Target, a thioredoxin family protein from Cognatishimia: MNRRDFMLLTAAVSTVPALGYASVDYTKGLIEKHLAAGDTVYVDFKTDWCSTCRAMARRLDVLREENPAYDKHIVFIDVDFDRWGGSSLTKKWNVPSRSTHIVLKGDQELGRVYAKSSARAIGGLLDIALEAATATS

Starting nanobody, numbered sequentially along the chain: QVQLVESGGGLVQAGGTLKLSCAASGSISSIDNMAWYRQAPGKQRELVASIFSNGPKLYADSVKGRFTISKDNAENTLYLRMNSLKPEDTAVYYCKAIEFTGYDADTYWGQGTQVTVSS

A model of the two together, with the target as the first chain:
């Protein structure tokens, strides 16, 4: 039994926008493990209630979709600042606030963006992460 | 606003050496990242070498061991010394700088200098 009217209705309901790009939620030692492995790590210090954090994450997701090289070479880690603010992680890297993205490799910070969601800010940070991840000393 | 001007390109035989310069219109001591990119005809622009203000120098695999990136903060100039040049190094070479200002990232590009390596 093939009902064209019913099938058209069900087809129209099936279109759902893609979700954001996957990142790994920070647990104790996760960033340190990746850095020891030689990975380049892009860290998003955020909270769920923060509108600026969401704007920065949306910009990041758009840029990652536009250039698949970012996901191939960069490790993306989300840090819940409500849980990890004031921890040894945030003290080590001097991160006093949510709405902070930083790029790390080895024992060094390569750049950061605070409270800006422009394509230039987030894109500039992604580009130095990609440089660090795809070139060697 | 920083302006970048490349120089030192030209025609050289395979196995030769060139030194590229990128003169900045302002201080480079506070610039977070400077890099050399290149673009050969019909190809995408690719990273050659990168230098960070905190010291790291990084190279594409294709040039590692042959090319050296450096900068002189007093002269506000970025350099690329290219040794053992190959025909596949033929490209327009571009200087790039990125400065994080606490509210945005400002990216600057030079206009490029042609390097041609003959066999």
């Amino acid at each position: 039994m093939n009902r064209r009217d019913f099938m058209l209705l069900t087809a129209a309901v099936s279109t759902v926008p893609a979700l954001g790009y996957a990142s790994v939620d920070y647990t104790k030692g996760l960033i340190e493990k990746h850095l020891a492995a030689g990975d380049t790590v892009y860290v998003d210090f955020k909270t769920d209630w923060c509108s600026t954090c969401r704007a920065m994450a949306r910009r990041l997701d758009v840029l990652r979709e536009e250039n698949p090289a970012y996901d191939k070479h960069i490790v993306f880690i989300d840090v819940d600042f409500d849980r990890w603010g004031g921890s040894s992680l945030t003290k080590k890297w001097n991160v006093p606030s949510r709405s902070t993205h930083i790029v790390l490799k080895g024992d060094q910070e390569l750049g950061r963006v605070y409270a800006k969601s422009s394509a230039r800010a987030i894109g500039g940070l992604l580009d130095i992460a990609l440089e660090a991840a795809t070139a060697t000393s | 606003q920083v302006q970048l001007v490349e120089s030192g390109g030209g025609l050289v035989q395979a196995g030769g050496t060139l030194k590229l310069s990128c003169a900045a219109s302002g201080s480079i001591s506070s610039i977070d990242n400077m890099a050399w990119y290149r673009q050969a005809p019909g190809k995408q622009r690719e990273l050659v070498a990168s230098i960070f203000s905190n010291g790291p120098k990084l190279y594409a695999d294709s040039v590692k061991g042959r090319f050296t990136i450096s900068k002189d903060n007093a002269e506000n100039t970025l350099y690329l010394r290219m040794n053992s040049l190959k025909p596949e190094d033929t490209a327009v070479y571009y200087c790039k700088a990125i400065e994080f200002t606490g509210y945005d990232a400002d990216t600057y590009w030079g206009q490029g200098t042609q390097v041609t390596v003959s066999s």

All structures and outcomes here were computed, and no binding was measured.

## Trial 1: Asn33 and Lys96

Swapping the nanobody's asparagine 33 to glycine and lysine 96 to tyrosine sharply reduced predicted binding. Asn33 in CDR1 had hydrogen-bonded to the target's Glu131 and touched Ile128, while Lys96 in CDR3 had formed a salt bridge with Glu131. No reliable complex emerged, perhaps because that glutamate lost polar partners, including a positive charge.

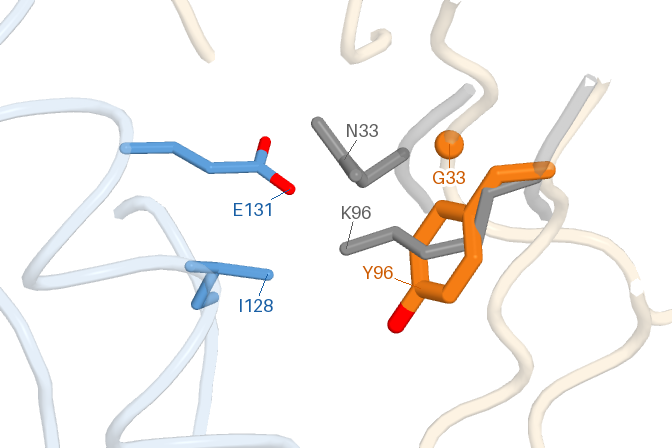
The swaps to Gly33 and Tyr96, overlaid on the earlier pose near Ile128 and Glu131, with old side chains gray, new ones orange and target residues blue. The close-ups each come from a single predicted structure, whose polar contacts are dashed; the text follows the consensus of the predictions, so the two can differ.

## Trial 2: Tyr59 and Phe100

Changing tyrosine 59 to leucine and phenylalanine 100 to tyrosine gave a much poorer predicted binder. Tyr59 in CDR2 had shared a backbone hydrogen bond with the target's Thr136. Phe100 in CDR3 had rested on target Val113, Gly124, Leu125 and Ile128, a nonpolar patch that may not accommodate a hydroxyl. The variant's placement was uncertain, and either swap could have been responsible.

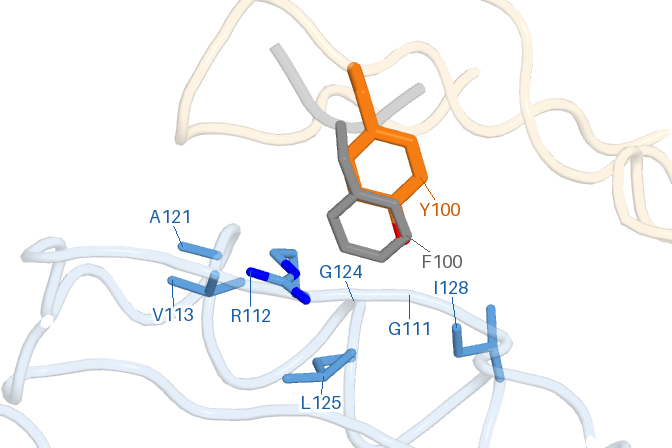
The swap to Tyr100, overlaid on the earlier pose near Val113, Gly124, Leu125 and Ile128.

## Trial 3: Asp104

With aspartate 104 changed to arginine, computed binding went down steeply. This CDR3 aspartate had hydrogen-bonded to the target's Ser118 and the backbone of Ala121. Arginine found no dependable binding position, plausibly because it replaced a short hydrogen-bond acceptor with a long cation near target Arg120.

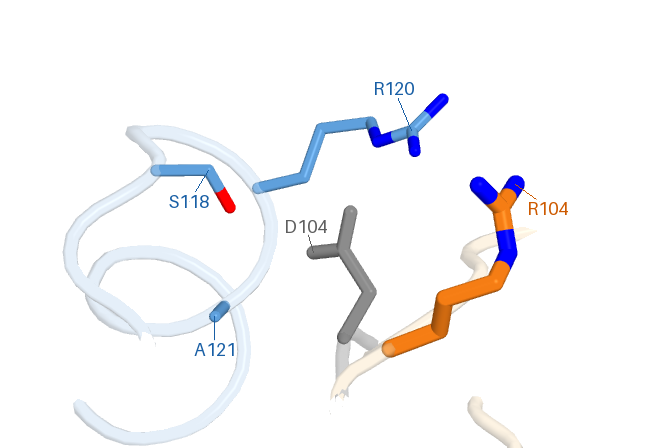
The swap to Arg104, overlaid on the earlier pose near Ser118, Arg120 and Ala121.

## Trial 4: Leu58, Tyr59 and Tyr103

The calculation strongly disfavored leucine 58 to asparagine combined with tyrosine 59 to leucine and tyrosine 103 to glutamine. Leu58 in CDR2 had covered the target's Ala132, Ala135, Thr136 and Ser137, and Tyr103 in CDR3 had leaned on target Lys116. Losing nonpolar surface at these sites may explain the unsettled complex, though the swaps could not be separated.

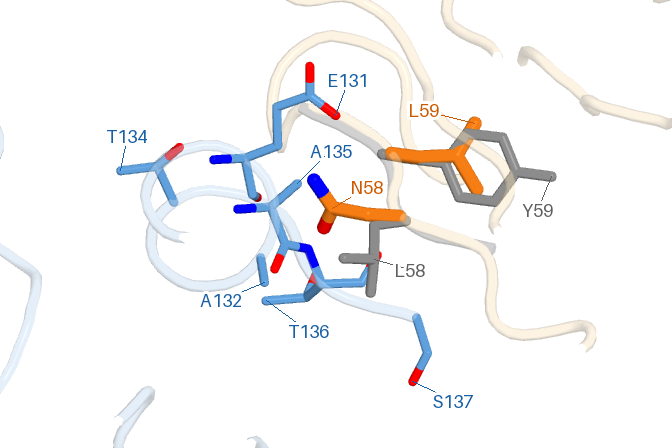
The swaps to Asn58 and Leu59, overlaid on the earlier pose near Ala132, Ala135, Thr136 and Ser137.

## Trial 5: Tyr59 and Asp104

Predicted binding fell heavily after tyrosine 59 to arginine and aspartate 104 to tyrosine, leaving no trustworthy pose. As in trial 3, the carboxylate that had bonded to the target's Ser118 and Ala121 was gone. Tyr59 had bound through its backbone, so its contacts did not show whether arginine added to the loss.

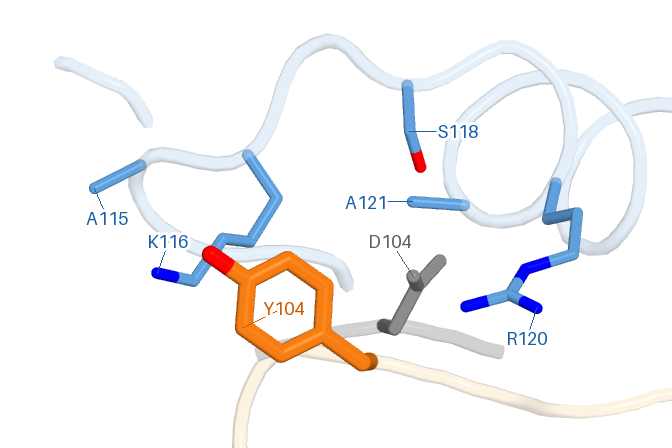
The swap to Tyr104, overlaid on the earlier pose near Ser118, Arg120 and Ala121.

## Trial 6: Phe52 and Gly102

Phenylalanine 52 to tryptophan, paired with glycine 102 to serine, produced a far poorer predicted binder. Phe52 in CDR2 had bridged the target's strand residue Leu110 and helix residue Ile128, while Gly102 in CDR3 had only grazed target Tyr114. The model could not place the variant with certainty. The larger ring may have crowded its site, or serine may have altered the loop.

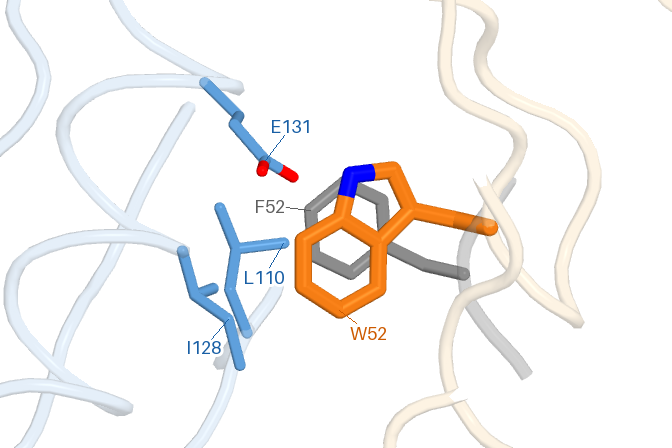
The swap to Trp52, shown with Leu110, Ile128 and Glu131.

## Trial 7: Phe100, Gly102 and Asp104

Computed binding dropped sharply with phenylalanine 100 to leucine, glycine 102 to tyrosine and aspartate 104 to lysine. No clear docking arrangement remained for comparing contacts. Lysine again removed the CDR3 carboxylate near the target's Arg120, making it a plausible but unproven cause.

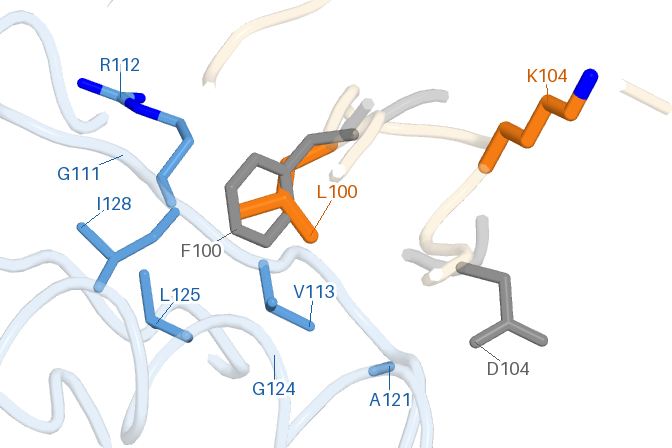
The swaps to Leu100 and Lys104, shown with Val113, Ala121, Gly124, Leu125 and Ile128.

## Trial 8: Phe100

On its own, phenylalanine 100 to leucine improved predicted binding. Leucine kept the ring's contacts with the target's Val113, Gly124, Leu125 and Ile128, and the backbones of Leu100 and Gly102 gained hydrogen bonds to target Lys116. The nanobody's Ile98 also reached target Gly124, although Tyr103 largely left Lys116 and Asp104 lost Ser118.

The smaller, still nonpolar side chain seemed to let CDR3 settle more favorably, which suggested that trial 7's loss involved its other swaps. This variant became the working design.

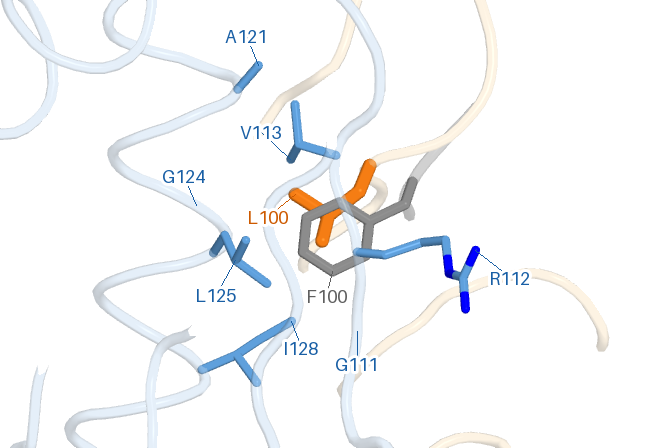
The swap to Leu100, shown with Val113, Gly124, Leu125 and Ile128.

## Trial 9: Lys96, Ile98 and Leu100

Lysine 96 to asparagine, isoleucine 98 to glutamine and leucine 100 to tyrosine were together heavily disfavored by the calculation. They removed the salt bridge to the target's Glu131 and put polar groups where CDR3 had met target Gly124 and Ile128. Any of these might have left the binding position unresolved.

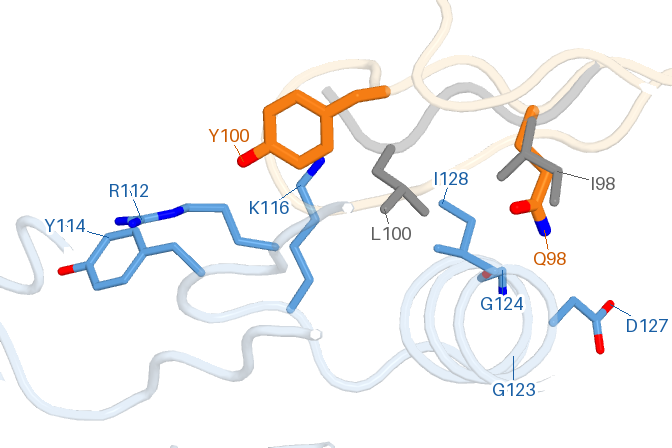
The swaps to Gln98 and Tyr100, overlaid on the earlier pose near Tyr114, Lys116, Gly124 and Ile128.

## Trial 10: Asn54

Swapping asparagine 54 to isoleucine greatly reduced predicted binding, and no reliable complex formed in the model. Asn54 in CDR2 had hydrogen-bonded to the backbone of the target's Glu109. An isoleucine side chain cannot make that bond, and in this loop it apparently gained too little in exchange.

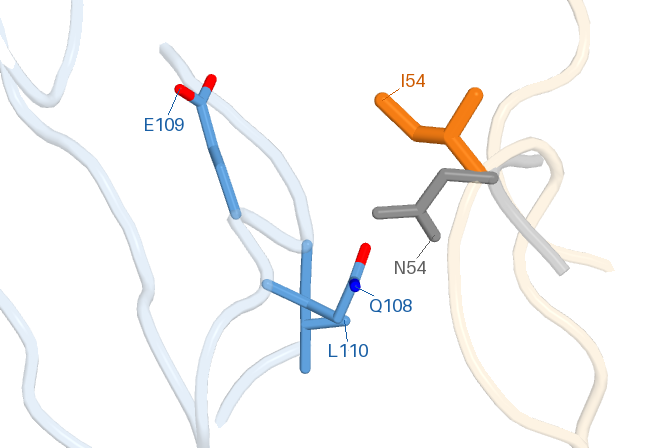
The swap to Ile54, overlaid on the earlier pose near Gln108, Glu109 and Leu110.

## Trial 11: Leu100 and Tyr103

Leucine 100 to aspartate with tyrosine 103 to aspartate made a much poorer predicted binder. Tyr103 had only brushed the target's Lys116, whereas Leu100 had occupied the nonpolar patch. Burying a charge there is costly and seemed the likelier reason for the indeterminate pose.

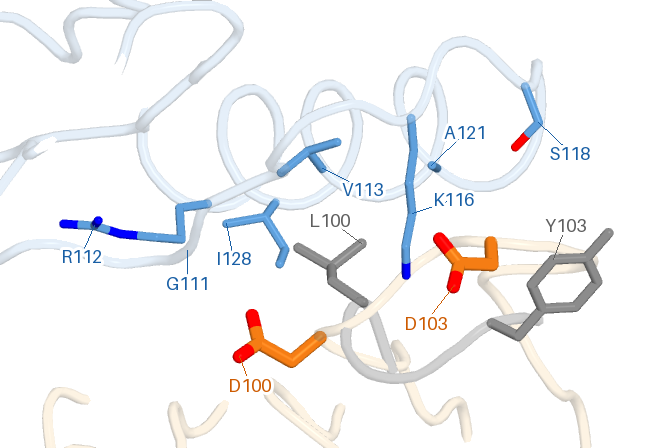
The swaps to Asp100 and Asp103, overlaid on the earlier pose near Val113, Lys116 and Ile128.

## Trial 12: Asn54 and Pro56

When asparagine 54 to isoleucine was combined with proline 56 to leucine, computed binding went up substantially. Ile54 traded the hydrogen bond to the target's Glu109 for packing against Gln108 and Leu110. Pro56 had lain against those same residues, but Leu56 hardly reached them. The nanobody's Ser50 and Phe52 gained packing on target Glu131 and Ala132, respectively, and Lys96 added a salt bridge to target Asp127.

Since Ile54 alone had lowered predicted binding, replacing the rigid proline may have let CDR2 bring it against the strand. Leu56 was never tested alone. Both swaps entered the working design.

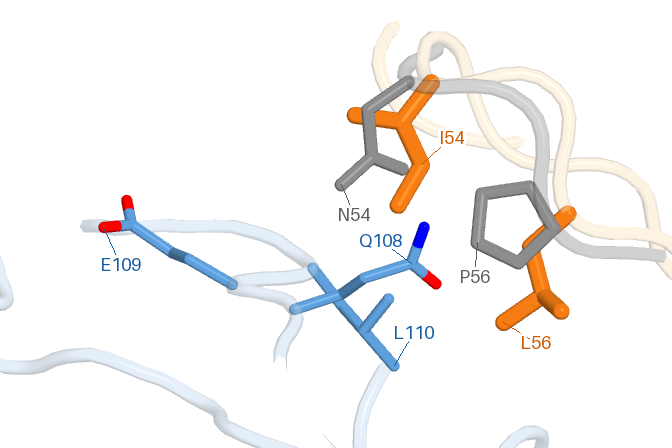
The swaps to Ile54 and Leu56, shown with Gln108, Glu109 and Leu110.

## Trial 13: Asp32 and Leu100

Aspartate 32 to phenylalanine and leucine 100 to aspartate cut predicted binding severely. Asp32 in CDR1 had made only glancing contact with the target's Ile128. The complex was again poorly defined, consistent with a carboxylate being unsuited to the patch that Leu100 had covered, though that swap was not isolated.

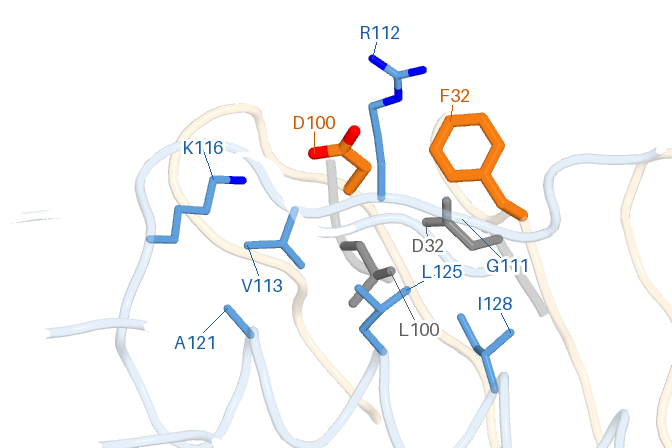
The swaps to Phe32 and Asp100, shown with Val113, Leu125 and Ile128.

## Trial 14: Asp32, Ile98 and Gly102

Aspartate 32 to phenylalanine, isoleucine 98 to leucine and glycine 102 to proline yielded a better predicted binder. Phe32 had no lasting target contact, and Leu98 kept isoleucine's hold on the target's Gly124 and Ile128. Pro102 exchanged glycine's bond to target Lys116 for packing on Arg112 and a backbone hydrogen bond with Tyr114.

The nanobody's Phe52, Leu58 and Tyr103 gained contact with target Glu131, Lys105 and Lys116, respectively. Asn33's hydrogen bond and Ser50's packing with Glu131 were lost, as was Lys96's bridge to Asp127. Proline may have steadied CDR3 against the strand, but no swap could be credited alone. All three joined the working design.

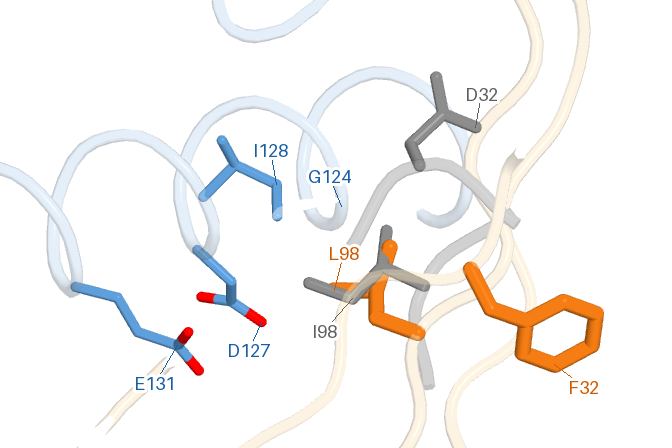
The swaps to Phe32 and Leu98, shown with Gly124, Asp127, Ile128 and Glu131.

## Trial 15: Leu56

Changing leucine 56 to glutamine sent computed binding far down, with no dependable pose. Leu56 had scarcely touched the target's Gln108 and Leu110, so direct contacts did not explain the drop. An effect on the shape of CDR2 was possible.

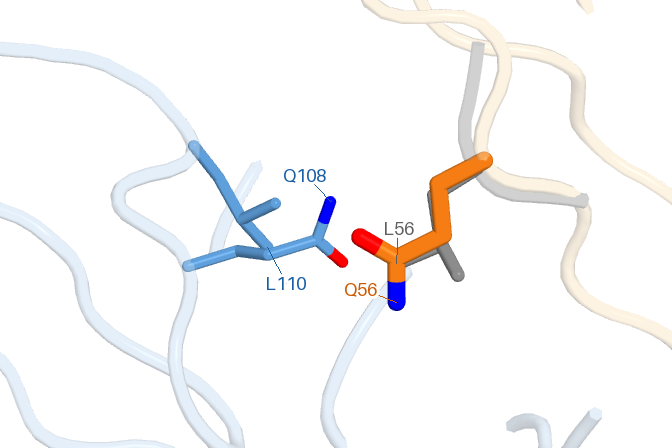
The swap to Gln56, overlaid on the earlier pose near Gln108 and Leu110.

## Trial 16: Ser50 and Ala105

Serine 50 to proline with alanine 105 to proline markedly reduced predicted binding. In CDR2, Pro50 touched the target's Glu131 and Ala135 but lacked serine's hydrogen bond to Glu131. In CDR3, Pro105 pressed on target Ala121, which alanine had only skimmed. The nanobody's Asn33 regained its bond to Glu131 but left Ile128, while Leu58 lost target Lys105 and Leu100 lost target Leu125. The prolines may have distorted the binding surface, and neither was kept.

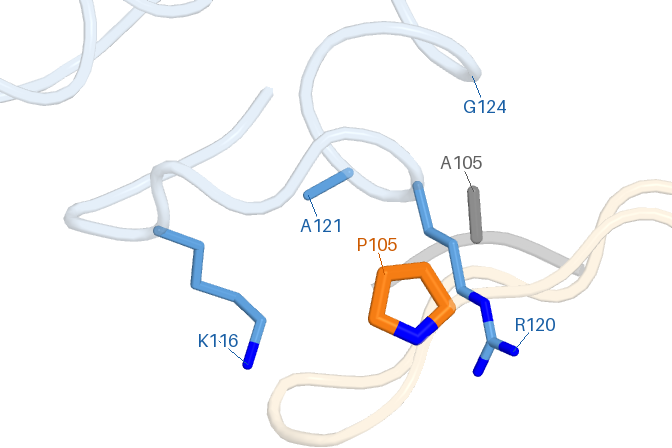
The swap to Pro105, shown with Lys116, Arg120, Ala121 and Gly124.

## The resulting design

The best design came from trial 14 and carried Phe32, Ile54, Leu56, Leu98, Leu100 and Pro102. It was a far better predicted binder than the start, with a confidently modelled interface.

Final sequence: QVQLVESGGGLVQAGGTLKLSCAASGSISSIFNMAWYRQAPGKQRELVASIFSIGLKLYADSVKGRFTISKDNAENTLYLRMNSLKPEDTAVYYCKALELTPYDADTYWGQGTQVTVSS

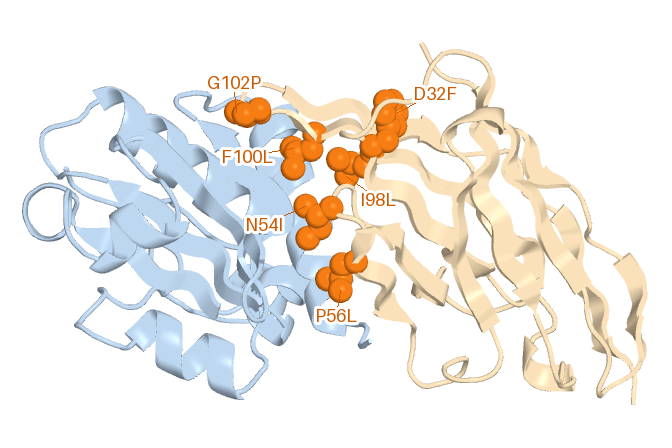
The final complex, with the target pale blue, the nanobody pale orange and side chains that differ from the start as orange spheres.

## What the predictions favored

The predictions favored nonpolar coverage of the target's helix and adjoining strand. In the final nanobody, Leu98 lay on target Gly124 and Ile128, Leu100 on Gly111 and Leu125, and Phe52 between Leu110 and the helix. Leu58 covered the target's C-terminal end, and Pro102 met Arg112 and Tyr114. Leucine was preferred to phenylalanine at position 100, and Ile54 was favored only alongside Leu56.

Polar partners completed the modelled interface. The target's Glu131 took a salt bridge from Lys96 and hydrogen bonds from Ser50 and framework Tyr37. Target Arg120 paired with Asp104 and Asp106, and target Thr136 bonded to the Tyr59 backbone and framework Lys64.

The calculations argued against arginine at binder position 104, glutamine at 56, and isoleucine at 54 with Pro56 retained. Less certainly, because these came in combinations, they disfavored tyrosine or aspartate at 100, tryptophan at 52, prolines at 50 and 105, and replacing Lys96, Leu58 or Tyr59.